# Swap by swap: a nanobody against a nuclear transport factor 2 family protein

The target was a nuclear transport factor 2 family protein from Sphaerisporangium.

Target sequence: MDVIERYFQVAQRQDHEGVAACFSEDGVVVDEGRAYRGRPEIQGWREATAGTWTYTVTVLDTEHLGGQEYKAHTLVRGDFPGGEVKLTFRFTLRDGLIARLHIGEQP

Starting nanobody, numbered sequentially: QVQLVESGGGLVQAGGSLRLSCAASGILIGGLLLAWYRQDPGKQRALVARISAGGSTYYDDSVKGRFTISRDNAKNTVHLQMNSLKPEDTAVYYCNAARVLAKESYWGQGTQVTVSS

Modelled complex:
């Protein structure tokens, strides 16, 4: 199982420590314009409870962009405003781990 | 500190128009899901319109064709153009900004819209 598949699997299970472990020690998530740097902040990103909604993420397709870069097109559904949004996850891998994940509606 | 400030509410006759504005400070809205909610006395806030970071929109059935949500990332604002207003549109309207995956949410103070017959 590659690390991208593992990321989505552990994220769907709400295994926040497992999500952080998918990243290199210096890994970065940029989630809709906000950055989380290193495994403790990435785990905190997944553990955030400020909002009251739940959601599921469905991977619609994946794309190899060249080198160590990959893109996953997703549909996010839940009880947040509008009930759904399409998000693109752009992964930069290093040594079998995620060095950078950028999430937004454009790469 | 993050702050959302609504403006543009007021009293208008039925059939008229208003344009609500929401100015954000302490955060850039460019990556955020932006929404307008309404609140009737004694009820929870209800979604009126939503615009995603990429421009995809959603409208409650009661306002489709009459209301238009828009965003101006350069000015850090979100707007609600309200046309063909009806007395039942009377409510307090709230601006909301959210980051879905982080479950992060910010609210404005609200602006009163009153539509007289």
């Amino acid at each position: 199982m590659d690390v991208i598949e593992r990321y989505f699997q552990v994220a769907q299970r709400q295994d926040h420590e497992g999500v952080a472990a998918c990243f290199s020690e210096d890994g970065v998530v940029v989630d809709e314009g906000r950055a989380y740097r290193g495994r403790p902040e990435i785990q905190g990103w997944r553990e955030a409870t400020a909002g009251t909604w739940t959601y599921t993420v469905t991977v619609l397709d994946t794309e190899h962009l060249g080198g160590q870069e990959y893109k996953a097109h997703t549909l996010v559904r839940g009880d947040f405003p509008g009930g759904e949004v399409k998000l693109t996850f752009r992964f930069t891998l290093r040594d079998g781990l995620i060095a950078r994940l950028h999430i937004g509606e454009q790469p | 500190q993050v702050q959302l400030v609504e403006s543009g509410g007021g009293l208008v006759q039925a059939g008229g128009s208003l344009r609500l504005s929401c100015a954000a400070s302490g955060i850039l809205i460019g990556g955020l899901l932006l929404a307008w909610y309404r609140q009737d006395p004694g009820k929870q806030r209800a979604l009126v319109a939503r615009i995603s970071a990429g421009g995809s929109t959603y409208y409650d059935d009661s306002v489709k064709g009459r209301f238009t949500i828009s965003r101006d990332n350069a000015k850090n604002t979100v707007h609600l153009q309200m046309n063909s207003l009806k007395p039942e549109d009377t409510a307090v309207y709230y601006c909301n900004a959210a980051r879905v995956l982080a479950k992060e949410s910010y609210w404005g103070q609200g602006t009163q819209v009153t539509v007289s017959s």

All structures and outcomes here were predicted computationally, and none was checked by experiment.

## V100→I and L101→Y

Swapping V100→I and L101→Y in the nanobody's CDR3 left predicted binding about the same. The tyrosine hydrogen-bonded to target Y7 and reached W45 and R46, but binder L33, L47 and R50 came away from target P81. Gains and losses may have cancelled, and the starting design was kept.

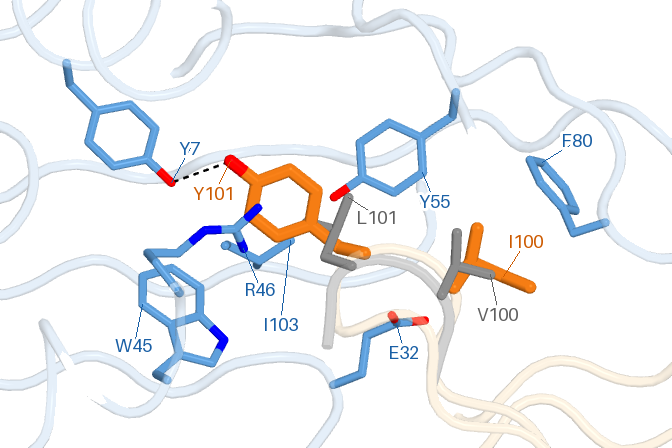
V100→I and L101→Y, with old side chains gray, new ones orange and target residues, including Y7, W45 and F80, blue. These views use one predicted model apiece and draw its polar contacts as dashes; the text counts only contacts that most of the models share.

## S52→D and G55→S

With S52→D and G55→S in CDR2, the design was expected to be a weaker binder and was dropped. It could not be placed reliably. Binder S52 had hydrogen-bonded to target E105, while G55 had no steady contact, so repulsion between aspartate and glutamate was a plausible cause.

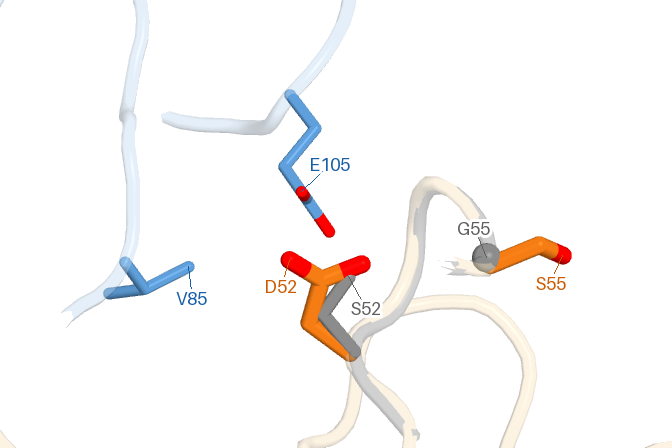
S52→D and G55→S laid onto the earlier pose, near target V85 and E105.

## L33→K and L101→I

Pairing L33→K in CDR1 with L101→I gave a much weaker predicted binder, with no dependable pose. Binder L33 had rested against target P81, and L101 had sat in a hydrophobic pocket lined by target Y55, V76, L87, F89 and I103. Either swap could have disturbed this nonpolar packing, and the pair was discarded.

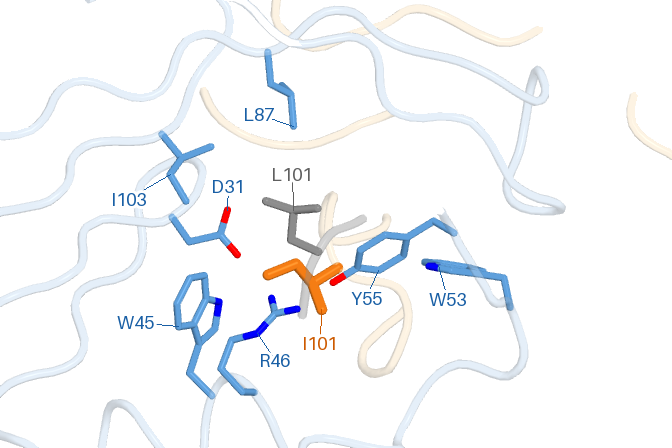
L101→I superimposed on the earlier pose, among target W45, Y55, L87 and I103.

## G31→P and L101→I

The design carrying G31→P in CDR1 and L101→I was expected to be a much stronger binder, and it became the best design so far. Glycine had only grazed target E32, whereas proline packed against E32 and G33. Isoleucine stayed in the pocket, trading target F89 for D31 and W45, and the backbones of binder V100 and I101 gained hydrogen bonds to target E32.

Proline may have stiffened its loop, and isoleucine's branching may have suited the pocket, but the credit could not be divided. Since isoleucine was accommodated here, L33→K became the likelier problem in the previous design.

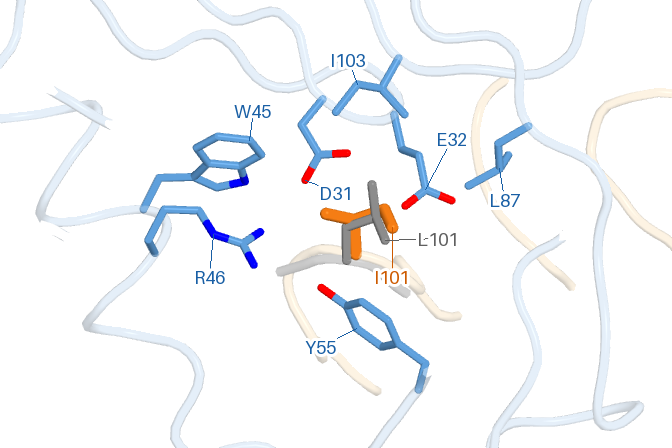
L101→I with target D31, E32, W45, Y55 and L87.

## A53→N and R99→Y

A53→N in CDR2 and R99→Y in CDR3 sharply weakened predicted binding and were not kept. Asparagine preserved the backbone hydrogen bond to target E105. Binder R99 had lain against target E32 and R34 and hydrogen-bonded to the E32 backbone, but tyrosine retained only R34. Binder R50 also lost target P81 and E84, suggesting a wider loosening.

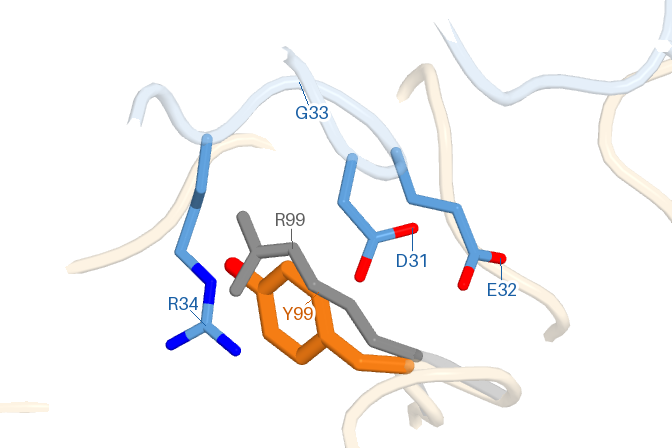
R99→Y beside target D31, E32, G33 and R34.

## P31→T and E104→D

After P31→T and E104→D, the nanobody was expected to bind about as well as the best design so far, which stayed in place. Threonine still touched target E32 and G33 and added a hydrogen bond to the E32 backbone. The shorter acid maintained the salt bridge to target R34, so both swaps seemed to preserve the existing roles.

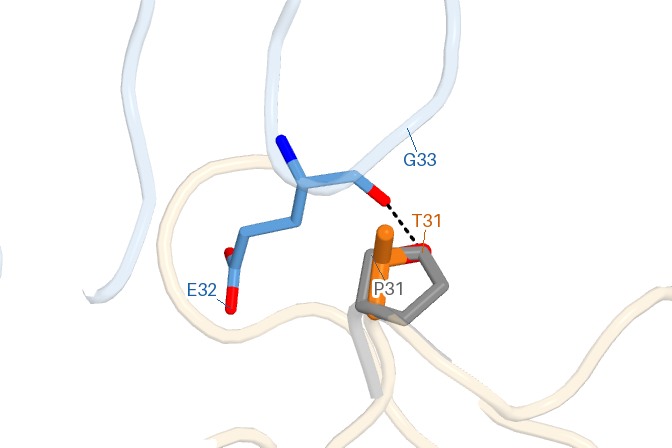
P31→T next to target E32 and G33.

## A98→L and R99→V

A much weaker binder was predicted for the CDR3 swaps A98→L and R99→V, so both were dropped. Leucine met target W53 as alanine had, but valine made only glancing contacts, and binder L33 lost target F80 and P81. Valine's short, nonpolar side chain could not replace arginine's hydrogen bond, which probably contributed.

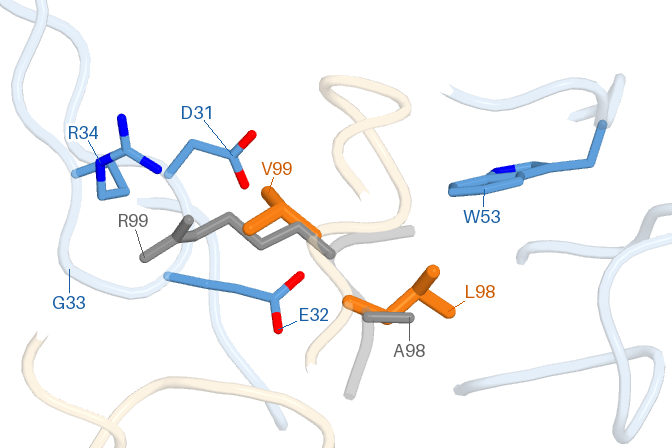
A98→L and R99→V with target E32, R34 and W53.

## G55→S and R99→S

Combining G55→S with R99→S was expected to make a far weaker binder, and the design was set aside. No reliable pose emerged. Losing arginine's reach to target E32 was one possible explanation, although G55→S had now appeared in two unfavorable designs and could not be cleared.

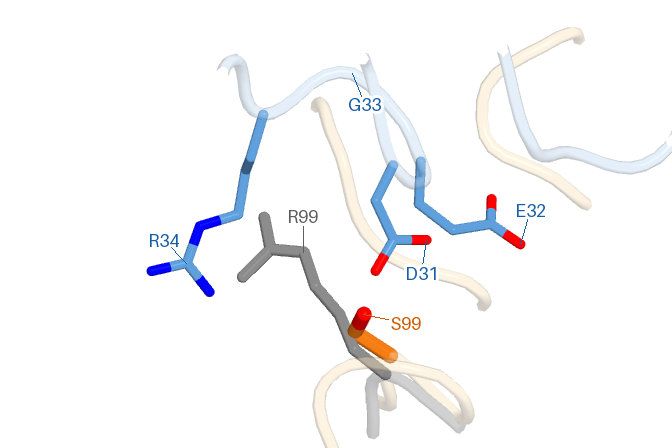
R99→S near target D31 through R34.

## L33→Y and S105→N

L33→Y and the CDR3 swap S105→N produced a much weaker predicted binder and went no further. Asparagine kept target W53 and added P81, but tyrosine touched target V85 instead of F80 and P81. Binder L47 and R50 also lost P81, so the larger side chains may have disrupted the cluster around that proline.

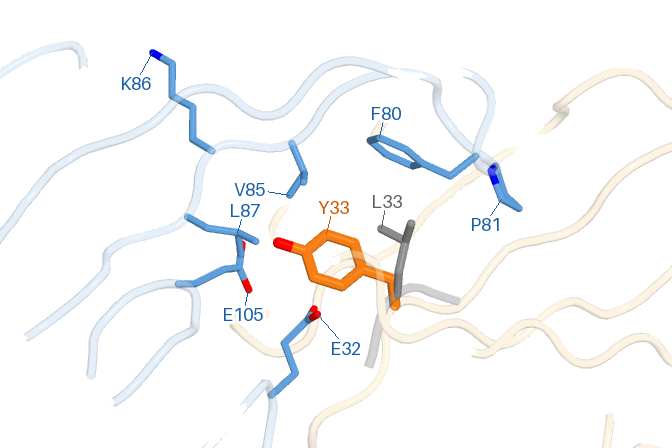
L33→Y with target F80, P81 and V85.

## S52→V and R99→L

Predicted binding fell steeply with S52→V and R99→L, and neither was retained. Valine touched target E105 without serine's hydrogen bond, while leucine touched target R34 but lost E32. Both swaps replaced a hydrogen-bond donor with a hydrocarbon, and packing apparently did not compensate.

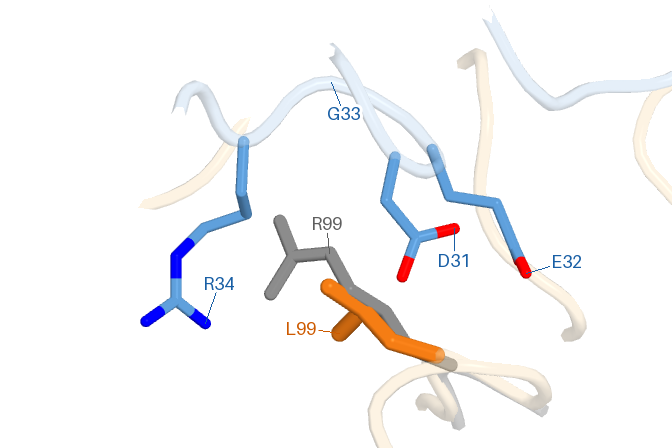
R99→L alongside target E32 and R34.

## A98→V and K103→R

With A98→V and K103→R in CDR3, the design was expected to be a stronger binder and became the best design so far. Valine kept alanine's contact with target W53 and also reached P81, perhaps filling a nonpolar gap between them. Like lysine, arginine lay against target W53 and Y55 and hydrogen-bonded to the W53 backbone. It gave up target G51, while its own backbone bonded to T52. Either swap, or both, could have supplied the gain.

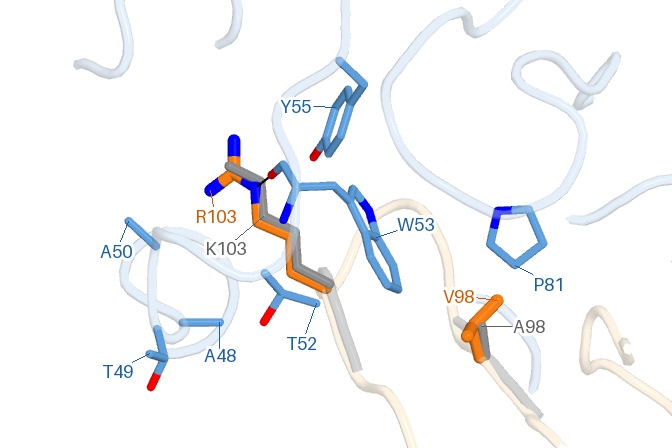
A98→V and K103→R with target T52, W53, Y55 and P81.

## L32→Y and R103→L

L32→Y in CDR1 together with R103→L was expected to give a much weaker binder and was rejected. Tyrosine gained a hydrogen bond to target R34. Leucine still touched target W53 and Y55, but its backbone bonded to T49, and the bonds to T52 and W53 disappeared. Binder R99 also shifted from target E32 to D31, so the new contacts may have cost better ones.

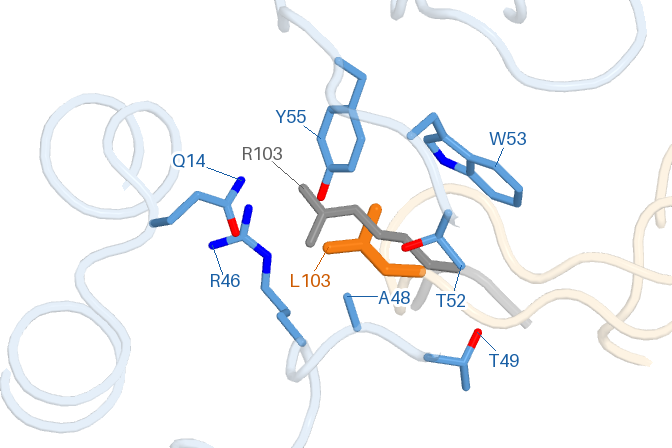
R103→L among target A48, T49, W53 and Y55.

## A53→Y and R99→P

The design with A53→Y and R99→P was predicted to bind far more weakly and was dropped. Its placement was uncertain. Proline could not donate arginine's hydrogen bond to target E32 and may have bent CDR3, though a bulky tyrosine near target E105 could also have interfered.

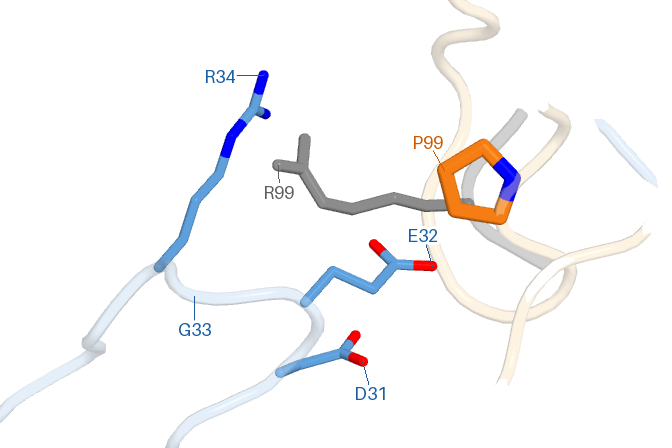
R99→P beside target D31, E32 and R34.

## S52→N and R103→I

S52→N and R103→I yielded a much weaker binder in the prediction, leaving the best design so far unchanged. Asparagine still hydrogen-bonded to target E105. Isoleucine packed against target T49, T52, W53 and Y55 but lost the hydrogen bonds to that loop, making it the more obvious suspect.

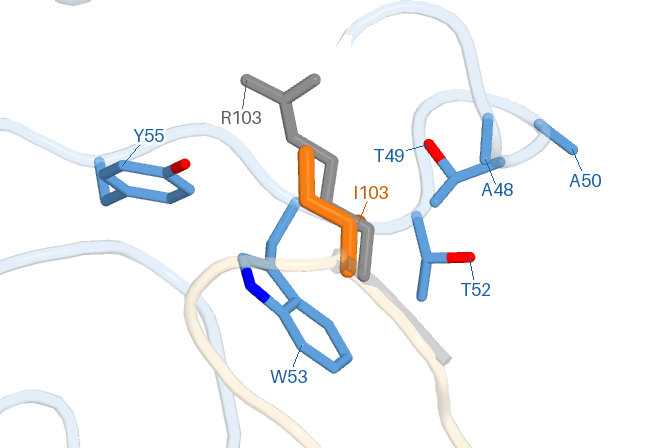
R103→I with target T49, T52, W53 and Y55.

## R50→I and R99→D

A far weaker binder was expected from R50→I in CDR2 and R99→D, and the pair was discarded. No trustworthy pose was found. The arginines had hydrogen-bonded to the target backbone at E84 and E32, respectively. Binder R99 had sat near the positive target R34, but any benefit from reversing its charge was apparently outweighed.

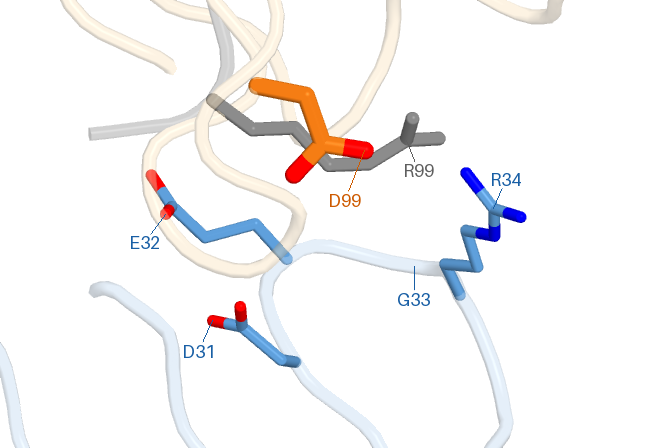
R99→D laid onto the earlier pose, near target E32 and R34.

## G54→L and R103→W

Swapping G54→L in CDR2 and R103→W made a weaker predicted binder, which was not kept. Leucine packed along target E105, Q106 and P107, and tryptophan extended to target D79 and F80. However, binder V98 and V100 lost their hold on target W53, and binder R50 lost G82. The added bulk may have displaced useful contacts.

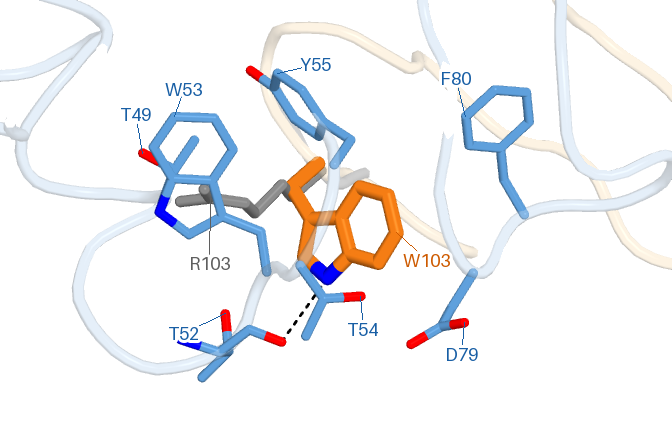
R103→W among target T52, W53, Y55, D79 and F80.

## L33→I and I101→L

With L33→I and I101→L, the nanobody was expected to be a much weaker binder, and both swaps were dropped. The restored leucine at 101 exchanged target W45 for F89. Binder I33 met target V85 instead of F80 and P81, and binder A35, Y37 and L47 all lost P81. These swaps changed only branching, so shape appeared to matter beyond hydrophobicity.

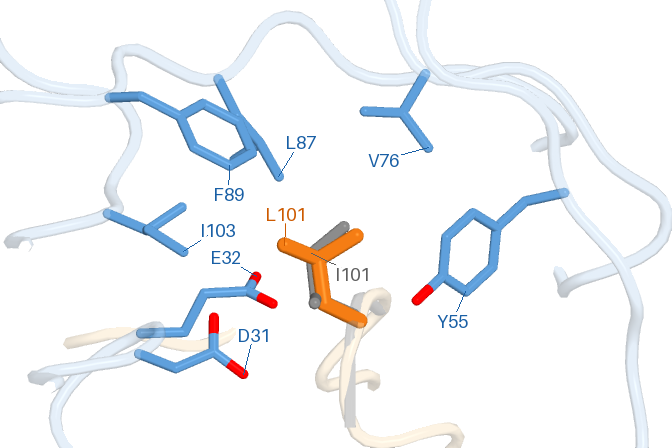
I101→L with target Y55, V76, L87, F89 and I103.

## A35→D and R103→S

A35→D in CDR1 and R103→S greatly reduced predicted binding and were not carried forward. Aspartate hardly met target P81, where alanine had packed, and binder L33 and L47 lost it too. Serine kept the hydrogen bonds to target T52 and W53 but no longer reached Y55. Both charge in a nonpolar patch and lost packing were plausible causes.

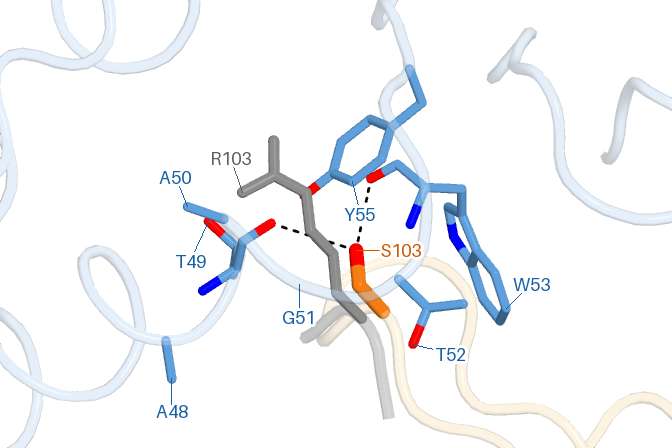
R103→S near target T52, W53 and Y55.

## A35→E and R99→K

The design combining A35→E and R99→K was expected to be a far weaker binder and was set aside. It had no reliable pose to explain why. Lysine preserved the positive charge, which cast suspicion on glutamate near target P81, although lysine might also have failed to reproduce arginine's hydrogen bonding.

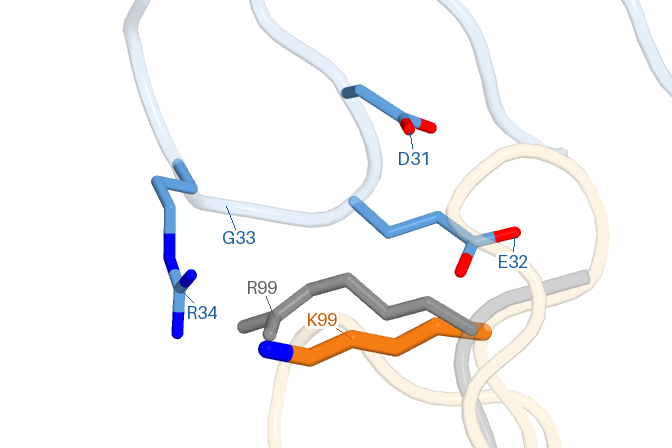
R99→K with target D31, E32, G33 and R34.

## What the predictions favored

The best design overall carried G31→P, A98→V, L101→I and K103→R. It was expected to be a much stronger binder than the starting nanobody, and its interface was modelled with confidence.

Final sequence: QVQLVESGGGLVQAGGSLRLSCAASGILIGPLLLAWYRQDPGKQRALVARISAGGSTYYDDSVKGRFTISRDNAKNTVHLQMNSLKPEDTAVYYCNAVRVIARESYWGQGTQVTVSS

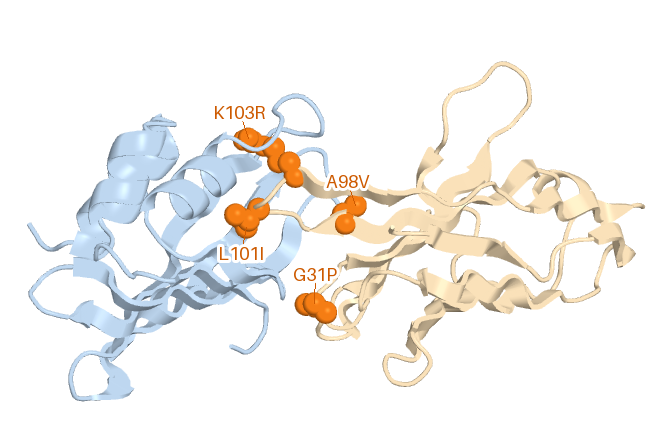
The final complex, with the target pale blue, the binder pale orange and side chains that differ from the start as orange spheres.

Because swaps came in pairs, preferences at single positions remained inferences. In the binder's CDR3, the predictions favored isoleucine at 101 for the hydrophobic pocket, valine at 98 between target W53 and P81, and a long hydrogen-bond donor such as arginine at 103. They also favored keeping binder R99 against target E32: despite the like charge nearby, every design that replaced it fared much worse.

Elsewhere on the binder, they favored proline or threonine at 31, an acid at 104 facing target R34, and a small serine at 52 hydrogen-bonding to target E105. Binder L33, A35, Y37, L47 and R50 were best left clustered around target P81. The changes to avoid were acids at binder 35 or 52, reshaping L33, and trading hydrogen bonds to the target's backbone for extra hydrophobic bulk.